# Shaping an antibody interface against a clostridial DUF2187 protein

The target, a DUF2187 domain-containing protein from Clostridia: MAREMEFRMERDGLIQAGDHVELKEDTANTMAGIMYYYTIKDAIAMSNNTKKKLHRFDGTVKSIEASESYWTVTVEIEE

The starting binder, an antibody Fv: VH: QVQLVQSGAEVKKPGASVKVSCKAFGYIFTDQDMHWVRQAPGQGLEWVGWIGLDDGETNYAQKFQGRVTMTRDTSISTAYMELSRLRSDDTAVYYCARHSYSFPFTAIWGQGTMVTVSS VL: DIQMTQSPSSVSASVGDRVTIACRASESVSILFNWYQQRPGKAPQLLIYAKEFLKSGVPSRFSGSGSGTDFTLTINSLQPEDFATYYCQQDDYGMWTFGGGTKLEIK

In silico complex, binder last:
């Protein structure tokens, strides 16, 4: 089943739509308990926190949308 | 655009109380917690505690338990930190700050409020 | 609670030097580990979040590394504007801890 995940990217030009990317999982000690963050390897891009773990740590960049000071990367993950 | 603006400098005597305000602009005030951090002259940063701006829940560093009270007024987007039974070693710049680990990943600090405690 | 030990407490360096600043936690910290820069008379400013992520607008001569208990901030080719105090910081279930700071001064 496909899952889409958004990442905030702090630098342009490191990845593009259509790229295959690998993800790294990290834990966060939050007031809501332990949550997970995912980062795109070789890019300066991190997901929002989540309690729903990924089963697969790679995906395809679906889109990159520019904002004033950052980029929103959408990755499609086949879990 | 997003900004935290604090109340002006205060001079107090030992044994008094001080209440510092922190007004937020340019975002939804209750979306995040507000932290307070102080810095004595020539010293490092010391966390005082936080307040949940939506529900008013607080958590204070052990050192300040019993002397600090954090409150907020959501109608004017303002957080407050009150420190009682002041002593000379409470002389410091007091900052309000928020650090978001949700989108957007931002850290916003007030300009600081100098509180001087002297006899 | 997690204690953060930062070293050195001060360093004297020249423009163009490479400087490393260490931060050691008393226990393993989560991804919520940051570096701040503070210029004299100013509020701290976020430099690096989530251990290694350079905030937008921060020059690439800054880098963060480390995991678990041991973290390093590196500044390659120091510039005049880099002379400031640097703090590591971690967030553990909403409780913040700062390192003692490292003052970087012109030699």
């Amino acid at each position: 089943m496909a899952r889409e995940m958004e990442f905030r990217m702090e630098r342009d030009g490191l990845i593009q739509a259509g790229d295959h990317v690998e993800l790294k999982e990290d834990t966060a000690n939050t007031m809501a308990g332990i949550m997970y963050y995912y980062t795109i390897k070789d890019a300066i891009a991190m997901s929002n926190n989540t309690k729903k773990k990924l089963h697969r740590f790679d995906g395809t960049v679906k889109s990159i949308e520019a904002s004033e000071s950052y980029w929103t990367v959408t990755v499609e993950i086949e879990e | 655009q997003v900004q935290l603006v604090q109340s002006g400098a205060e001079v107090k005597k030992p044994g008094a109380s001080v209440k510092v305000s922190c007004k937020a602009f340019g975002y939804i005030f209750t979306d995040q917690d507000m932290h307070w951090v102080r810095q004595a002259p020539g010293q490092g940063l010391e966390w005082v505690g936080w307040i949940g701006l939506d529900d008013g829940e607080t958590n204070y560093a052990q050192k300040f338990q019993g002397r600090v009270t954090m409150t907020r007024d959501t109608s004017i987007s303002t957080a407050y930190m009150e420190l009682s039974r002041l002593r000379s070693d409470d002389t410091a710049v007091y900052y309000c700050a928020r650090h978001s680990y949700s989108f957007p990943f931002t850290a916003i600090w007030g300009q600081g409020t100098m509180v001087t405690v002297s006899s | 609670d997690i204690q953060m030990t930062q070293s050195p407490s001060s360093v004297s360096a020249s423009v163009g030097d490479r400087v490393t600043i260490a931060c050691r936690a008393s226990e393993s910290v989560s991804i919520l580990f940051n570096w701040y820069q503070q210029r004299p008379g100013k509020a701290p400013q976020l430099l690096i979040y989530a251990k290694e992520f350079l905030k937008s607008g921060v020059p690439s001569r800054f880098s963060g590394s480390g995991s678990g208990t041991d973290f390093t901030l590196t500044i390659n080719s120091l510039q005049p504007e880099d002379f400031a105090t640097y703090y590591c910081q971690q967030d553990d279930y909403g409780m913040w801890t700062f390192g003692g700071g490292t003052k970087l001064e012109i030699k």

The site combined strands and loops. Target residues M31, Y37 and M46 offered hydrophobic surface, N29, N48 and N49 could form hydrogen bonds, and R8, E10 and R11 carried charge. Every structure here was a computer model, and every binding outcome was predicted from those models rather than measured.

Binder residues carry H: for the heavy chain or L: for the light chain, and target residues have no prefix. Numbering is sequential along each chain.

## The light chain beside A28 and N29

The first design combined L:S30Q and L:I31H in CDR-L1. L:S30 had rested against A28 and N29 and hydrogen-bonded to the N29 backbone. L:I31 had packed against D26, T27, A28 and Y37, with a backbone hydrogen bond to T27.

Predicted binding was far weaker than at the start, and the binder could not be placed reliably. Larger, polar side chains may have fitted this patch poorly, though neither change was tested alone.

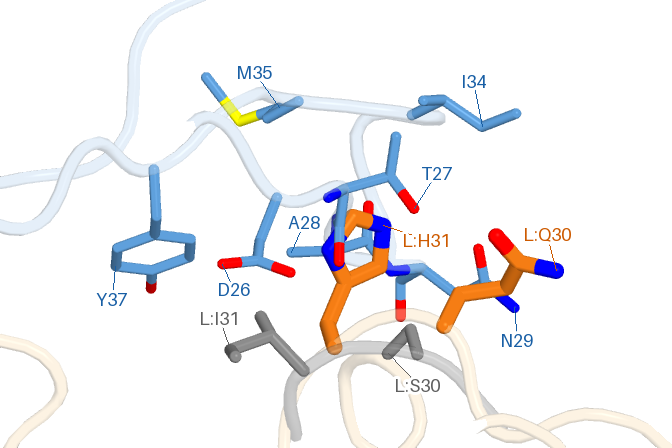
L:S30Q and L:I31H are laid onto the earlier pose near D26, T27, A28, N29 and Y37, with old side chains in gray, new ones in orange and target residues in blue. The close-ups each come from a single predicted structure, whose polar contacts are dashed; the discussion ignores those that don't recur across predictions.

Working again from the start, the next design paired L:S30Y with L:L54W. The serine had sat against A28 and N29, while the CDR-L2 leucine had only grazed E10, R11 and I44. The result was a large predicted loss, with no trustworthy pose to inspect. Either bulky ring could have crowded the interface, and both changes were dropped.

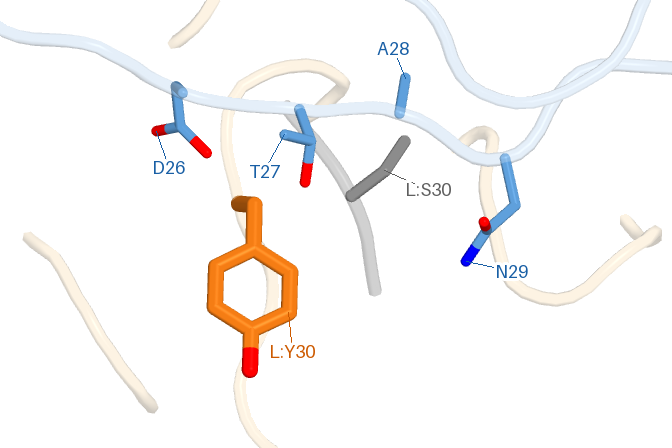
L:S30Y is shown with target residues D26, T27, A28 and N29.

## CDR-H3 and the light-chain loops

H:S102H and L:F53I came together. In CDR-H3, H:S102 had only brushed N48 and N49, and in CDR-L2, L:F53 had covered T39, I44, A45 and M46. Predicted binding was stronger, making this the best design so far.

The histidine packed against N48, hydrogen-bonded to it through the backbone, and also hydrogen-bonded to N49. The isoleucine kept I44 and M46. Elsewhere, H:P104 gained packing with Y37 and L:S56 with E10, while H:F103 lost S47 and H:F105 lost Y37. Better engagement of the asparagines was a plausible cause, but the credit could not be divided between the changes.

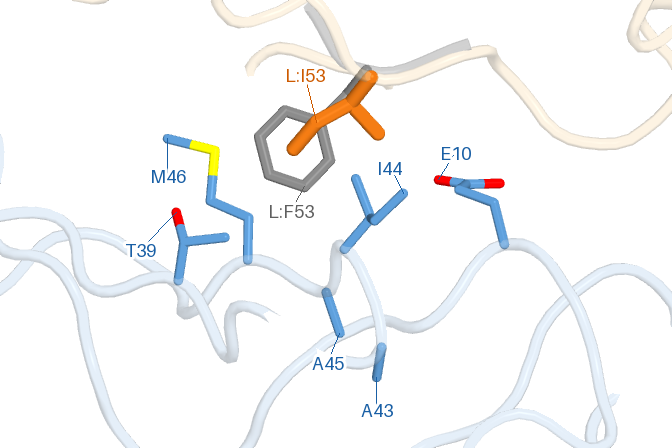
L:F53I is shown near target residues T39, A43, I44, A45 and M46.

On that new background, a design added L:S30T and L:D92E. L:S30 now lay against A28, and L:D92, in CDR-L3, made only glancing contact with N29. A large predicted loss followed, and the model gave no dependable pose. Each change added just one carbon, so the fit around A28 and N29 may have been tight, but the contacts did not explain so large an effect.

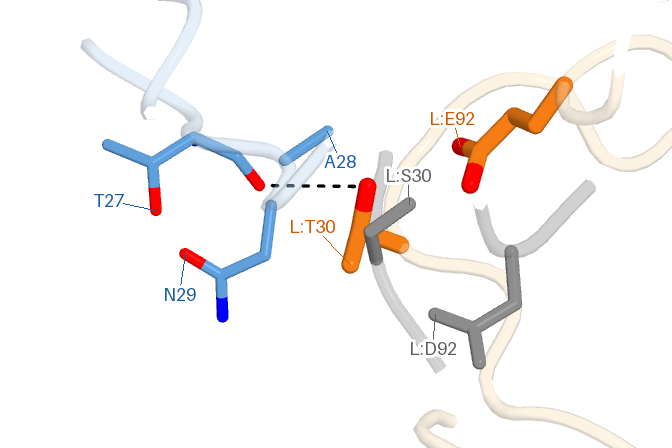
L:S30T and L:D92E are shown with target residues T27, A28 and N29.

Further along CDR-L3, L:G94D replaced a glycine that had scarcely reached M31. Predicted binding weakened. The aspartate packed against M31, and L:K55 lost its backbone hydrogen bond to R11. Placing a charge against a greasy methionine was probably costly, and the loop may also have needed glycine's flexibility.

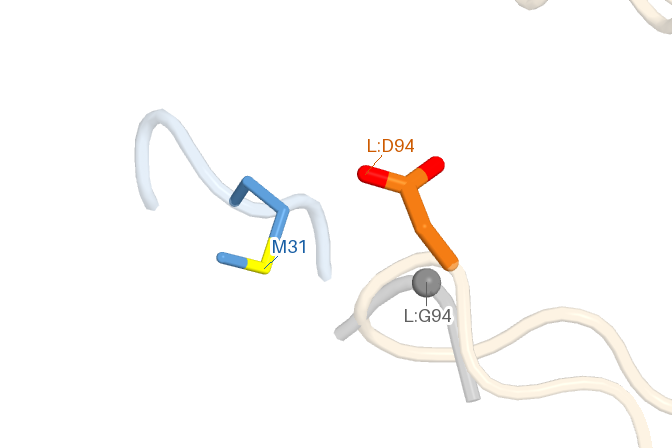
L:G94D is shown beside target residue M31.

Another design joined H:F105E to L:S30T. In the best design so far, the CDR-H3 phenylalanine had leaned on R8 and the serine on A28. This pair brought a predicted loss.

The glutamate kept the packing with R8 and formed a salt bridge to it, but also sat close to the negatively charged E10. The threonine only skimmed T27 and A28. Repulsion from E10 and removal of the aromatic ring may have outweighed the salt bridge, although this design alone could not separate the two changes.

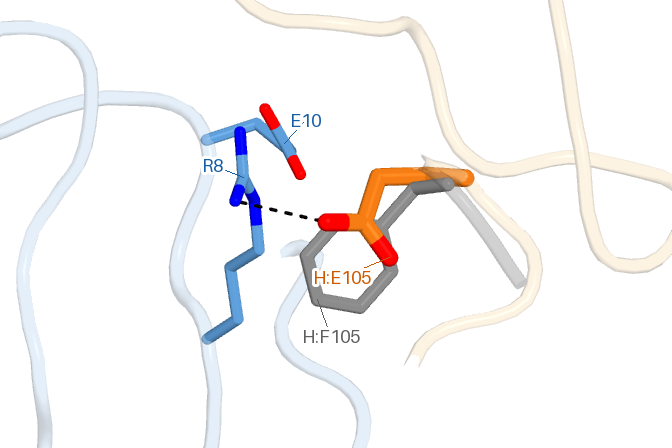
H:F105E is shown with target residues R8 and E10.

Back in CDR-L1, L:S30P was combined with L:L32G. Both original residues had touched A28, and the leucine had also met Y37. Predicted binding was much weaker, and the binder's position became uncertain. Proline restricts a backbone, while glycine loosens it and has no side chain to pack, so the pair may have reshaped the loop. The best design so far still carried only H:S102H and L:F53I.

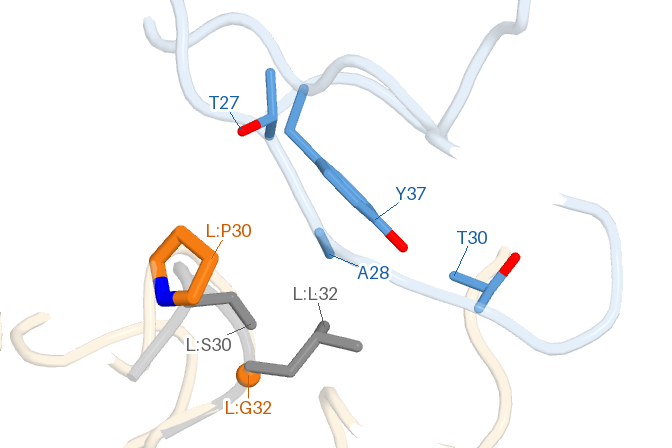
L:S30P and L:L32G are laid onto the earlier pose beside target residues T27, A28, T30 and Y37.

## The heavy chain around M31

H:H99L altered a residue at the base of CDR-H3 that had no consistent contact with the target. It produced a predicted gain and was carried forward.

The leucine made no lasting contact either, but across the interface L:E52 picked up packing with A43 and L:L54 with R11. Direct contacts at this position did not explain the gain. A hydrophobic side chain may have supported the loop or the pairing of the two chains better than histidine did.

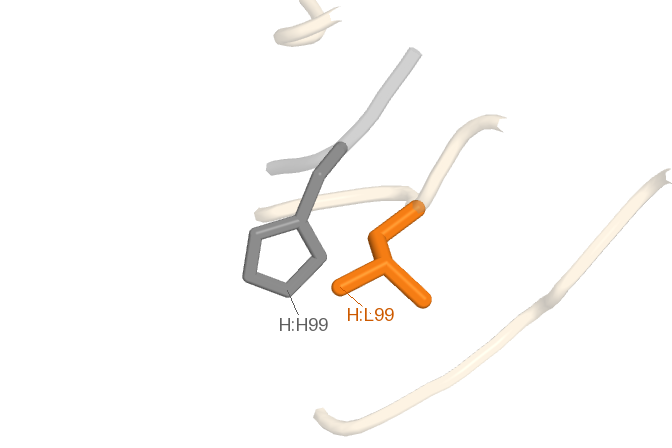
H:H99L is shown with no target residue close enough to be drawn.

In CDR-H1, H:D33Y replaced an aspartate that had touched M31 at the start but no longer held any steady contact. Predicted binding grew stronger, and this became the best design so far. The tyrosine packed against M31, and H:H102 gained a backbone-to-backbone hydrogen bond with N49. Aromatic rings pair well with methionine's polarizable, sulfur-containing side chain, which likely made tyrosine a better partner than a short, charged residue.

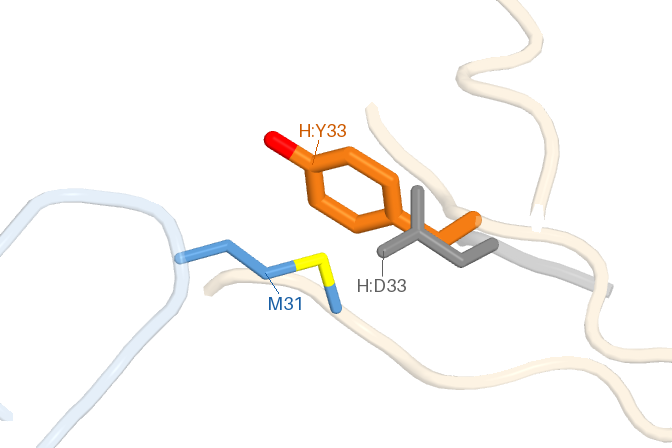
H:D33Y is shown beside target residue M31.

## Both chains along the A28 to M31 stretch

L:S30T was then made alone, at the serine resting on A28. Predicted binding was about the same, so serine stayed. The threonine reached both A28 and N29 without evident benefit. This tolerance suggested that L:D92E and H:F105E had driven the losses in the earlier pairs, though the background had since changed.

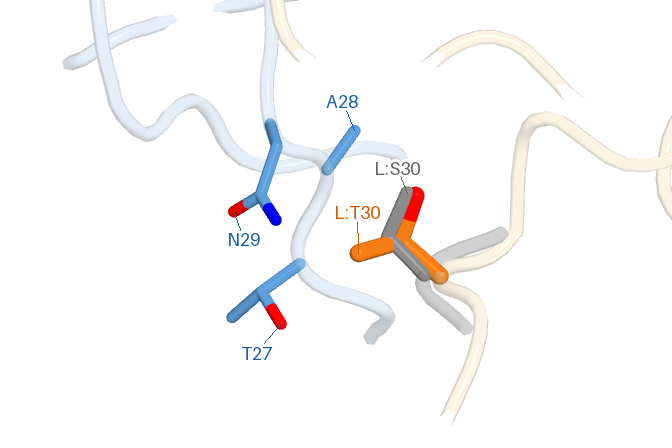
L:S30T is shown with target residues T27, A28 and N29.

H:L99M exchanged the leucine at the base of CDR-H3, which had no stable hold on the target. There was no clear predicted gain or loss, and leucine was kept. Methionine also lacked steady target contact, consistent with a supporting role that either hydrophobic residue could fill.

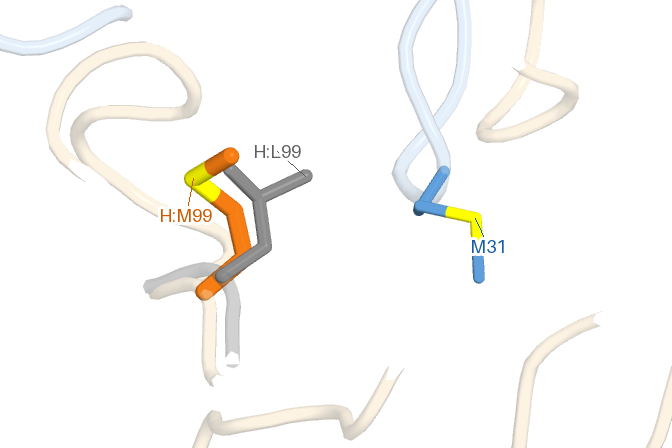
H:L99M is shown with target residue M31.

The next design combined H:Y33Q with L:L32F. The tyrosine had packed against M31, and the leucine against A28 and Y37. The predicted loss was large, and neither change was kept.

Glutamine let go of M31, while phenylalanine retained A28 and Y37 and added T30. L:K51 formed a salt bridge with D26, H:F103 met N48, and L:Y93 met T30. However, H:Y101 and H:H102 lost their backbone hydrogen bonds to N49, and H:P104 left Y37. The lost heavy-chain contacts probably mattered more than the new ones, though either change could have shifted the binder.

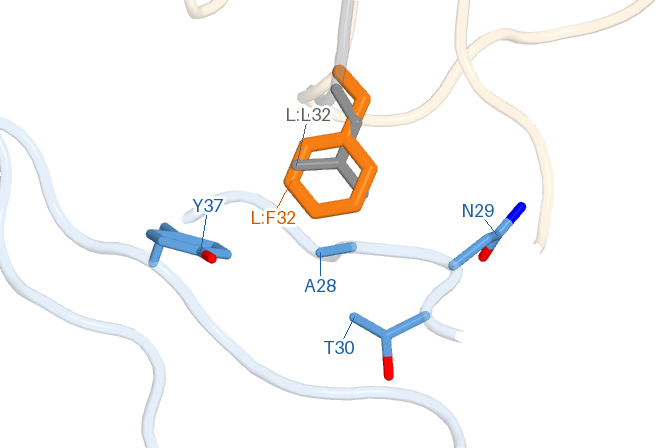
L:L32F is shown with target residues A28, N29, T30 and Y37.

H:Y33F removed only the hydroxyl from the tyrosine lying against M31. Predicted binding held steady, and tyrosine remained. Phenylalanine packed against M31 too, suggesting that the ring supplied the benefit and the hydroxyl added little.

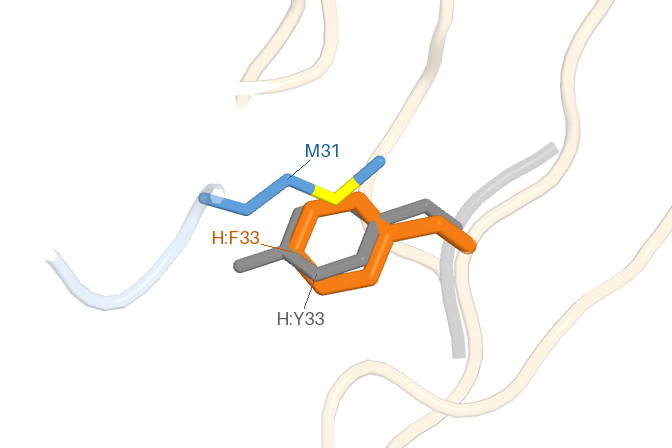
H:Y33F is shown beside target residue M31.

With L:S30N, the serine touching A28 became an asparagine. This left predicted binding essentially unchanged and was not carried forward. The asparagine kept the A28 contact, so the position appeared to accept several small polar side chains.

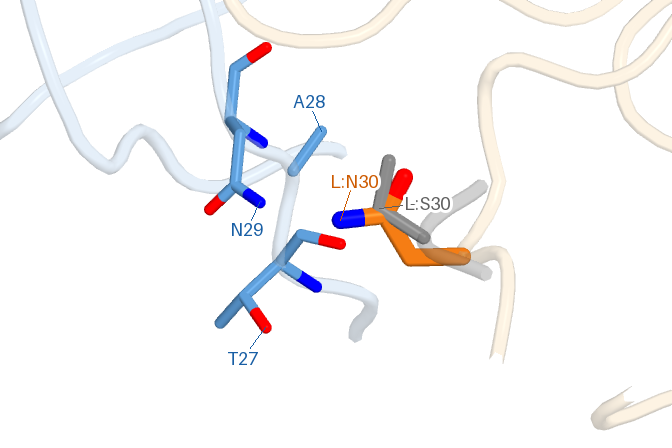
L:S30N is shown with target residues T27, A28 and N29.

## CDR-L2 beside A43

L:E52M replaced a glutamate that had formed a salt bridge with K24 at the start and now rested against A43. Predicted binding was similar, and glutamate was retained. Methionine also packed against A43, implying that the charge contributed little in this setting.

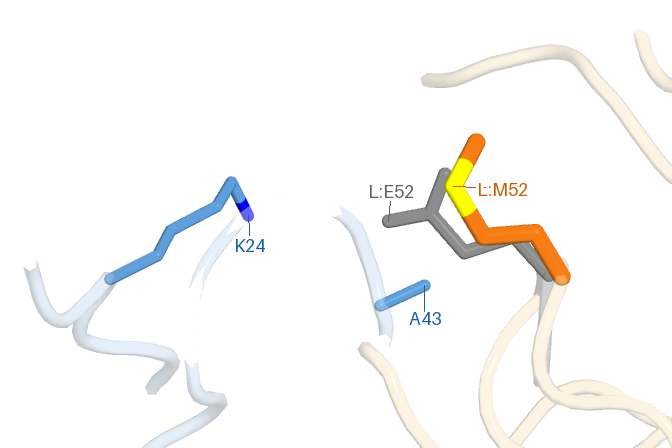
L:E52M is shown with target residues K24 and A43.

## The whole interface

The best design overall carried H:D33Y, H:H99L, H:S102H and L:F53I. Its predicted binding was far stronger than the starting binder's, and its interface was modeled with confidence.

Its sequence: VH: QVQLVQSGAEVKKPGASVKVSCKAFGYIFTDQYMHWVRQAPGQGLEWVGWIGLDDGETNYAQKFQGRVTMTRDTSISTAYMELSRLRSDDTAVYYCARLSYHFPFTAIWGQGTMVTVSS VL: DIQMTQSPSSVSASVGDRVTIACRASESVSILFNWYQQRPGKAPQLLIYAKEILKSGVPSRFSGSGSGTDFTLTINSLQPEDFATYYCQQDDYGMWTFGGGTKLEIK

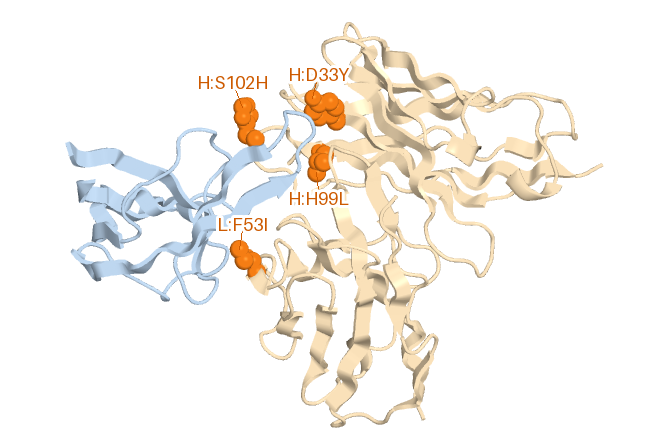
The final complex is shown with the target in pale blue, the binder in pale orange and the side chains that differ from the start as orange spheres.

The predictions favored hydrophobic cover for the target's nonpolar patches. M31 was best served by an aromatic ring at H:33, alongside H:W50. The surface around Y37 and M46 was covered by H:F103, H:P104, H:F105, L:I31, L:L32, L:A50 and L:I53. Behind the interface, H:99 did well with leucine or methionine.

Polar contacts completed the fit. Histidine at H:102, favored together with isoleucine at L:53, engaged N48 and N49. L:D92 and L:Y93 hydrogen-bonded to N29, and L:Y49 and L:S56 to E10. L:30 accepted serine, threonine or asparagine, and L:52 took glutamate or methionine.

The predictions argued against acidic side chains next to M31 or close to E10, even with a salt bridge to R8 on offer. On the evidence of paired changes, they also discouraged bulky residues or proline at L:30, replacing L:I31 or L:L32, enlarging L:L54 or L:D92, and giving up the ring at H:33.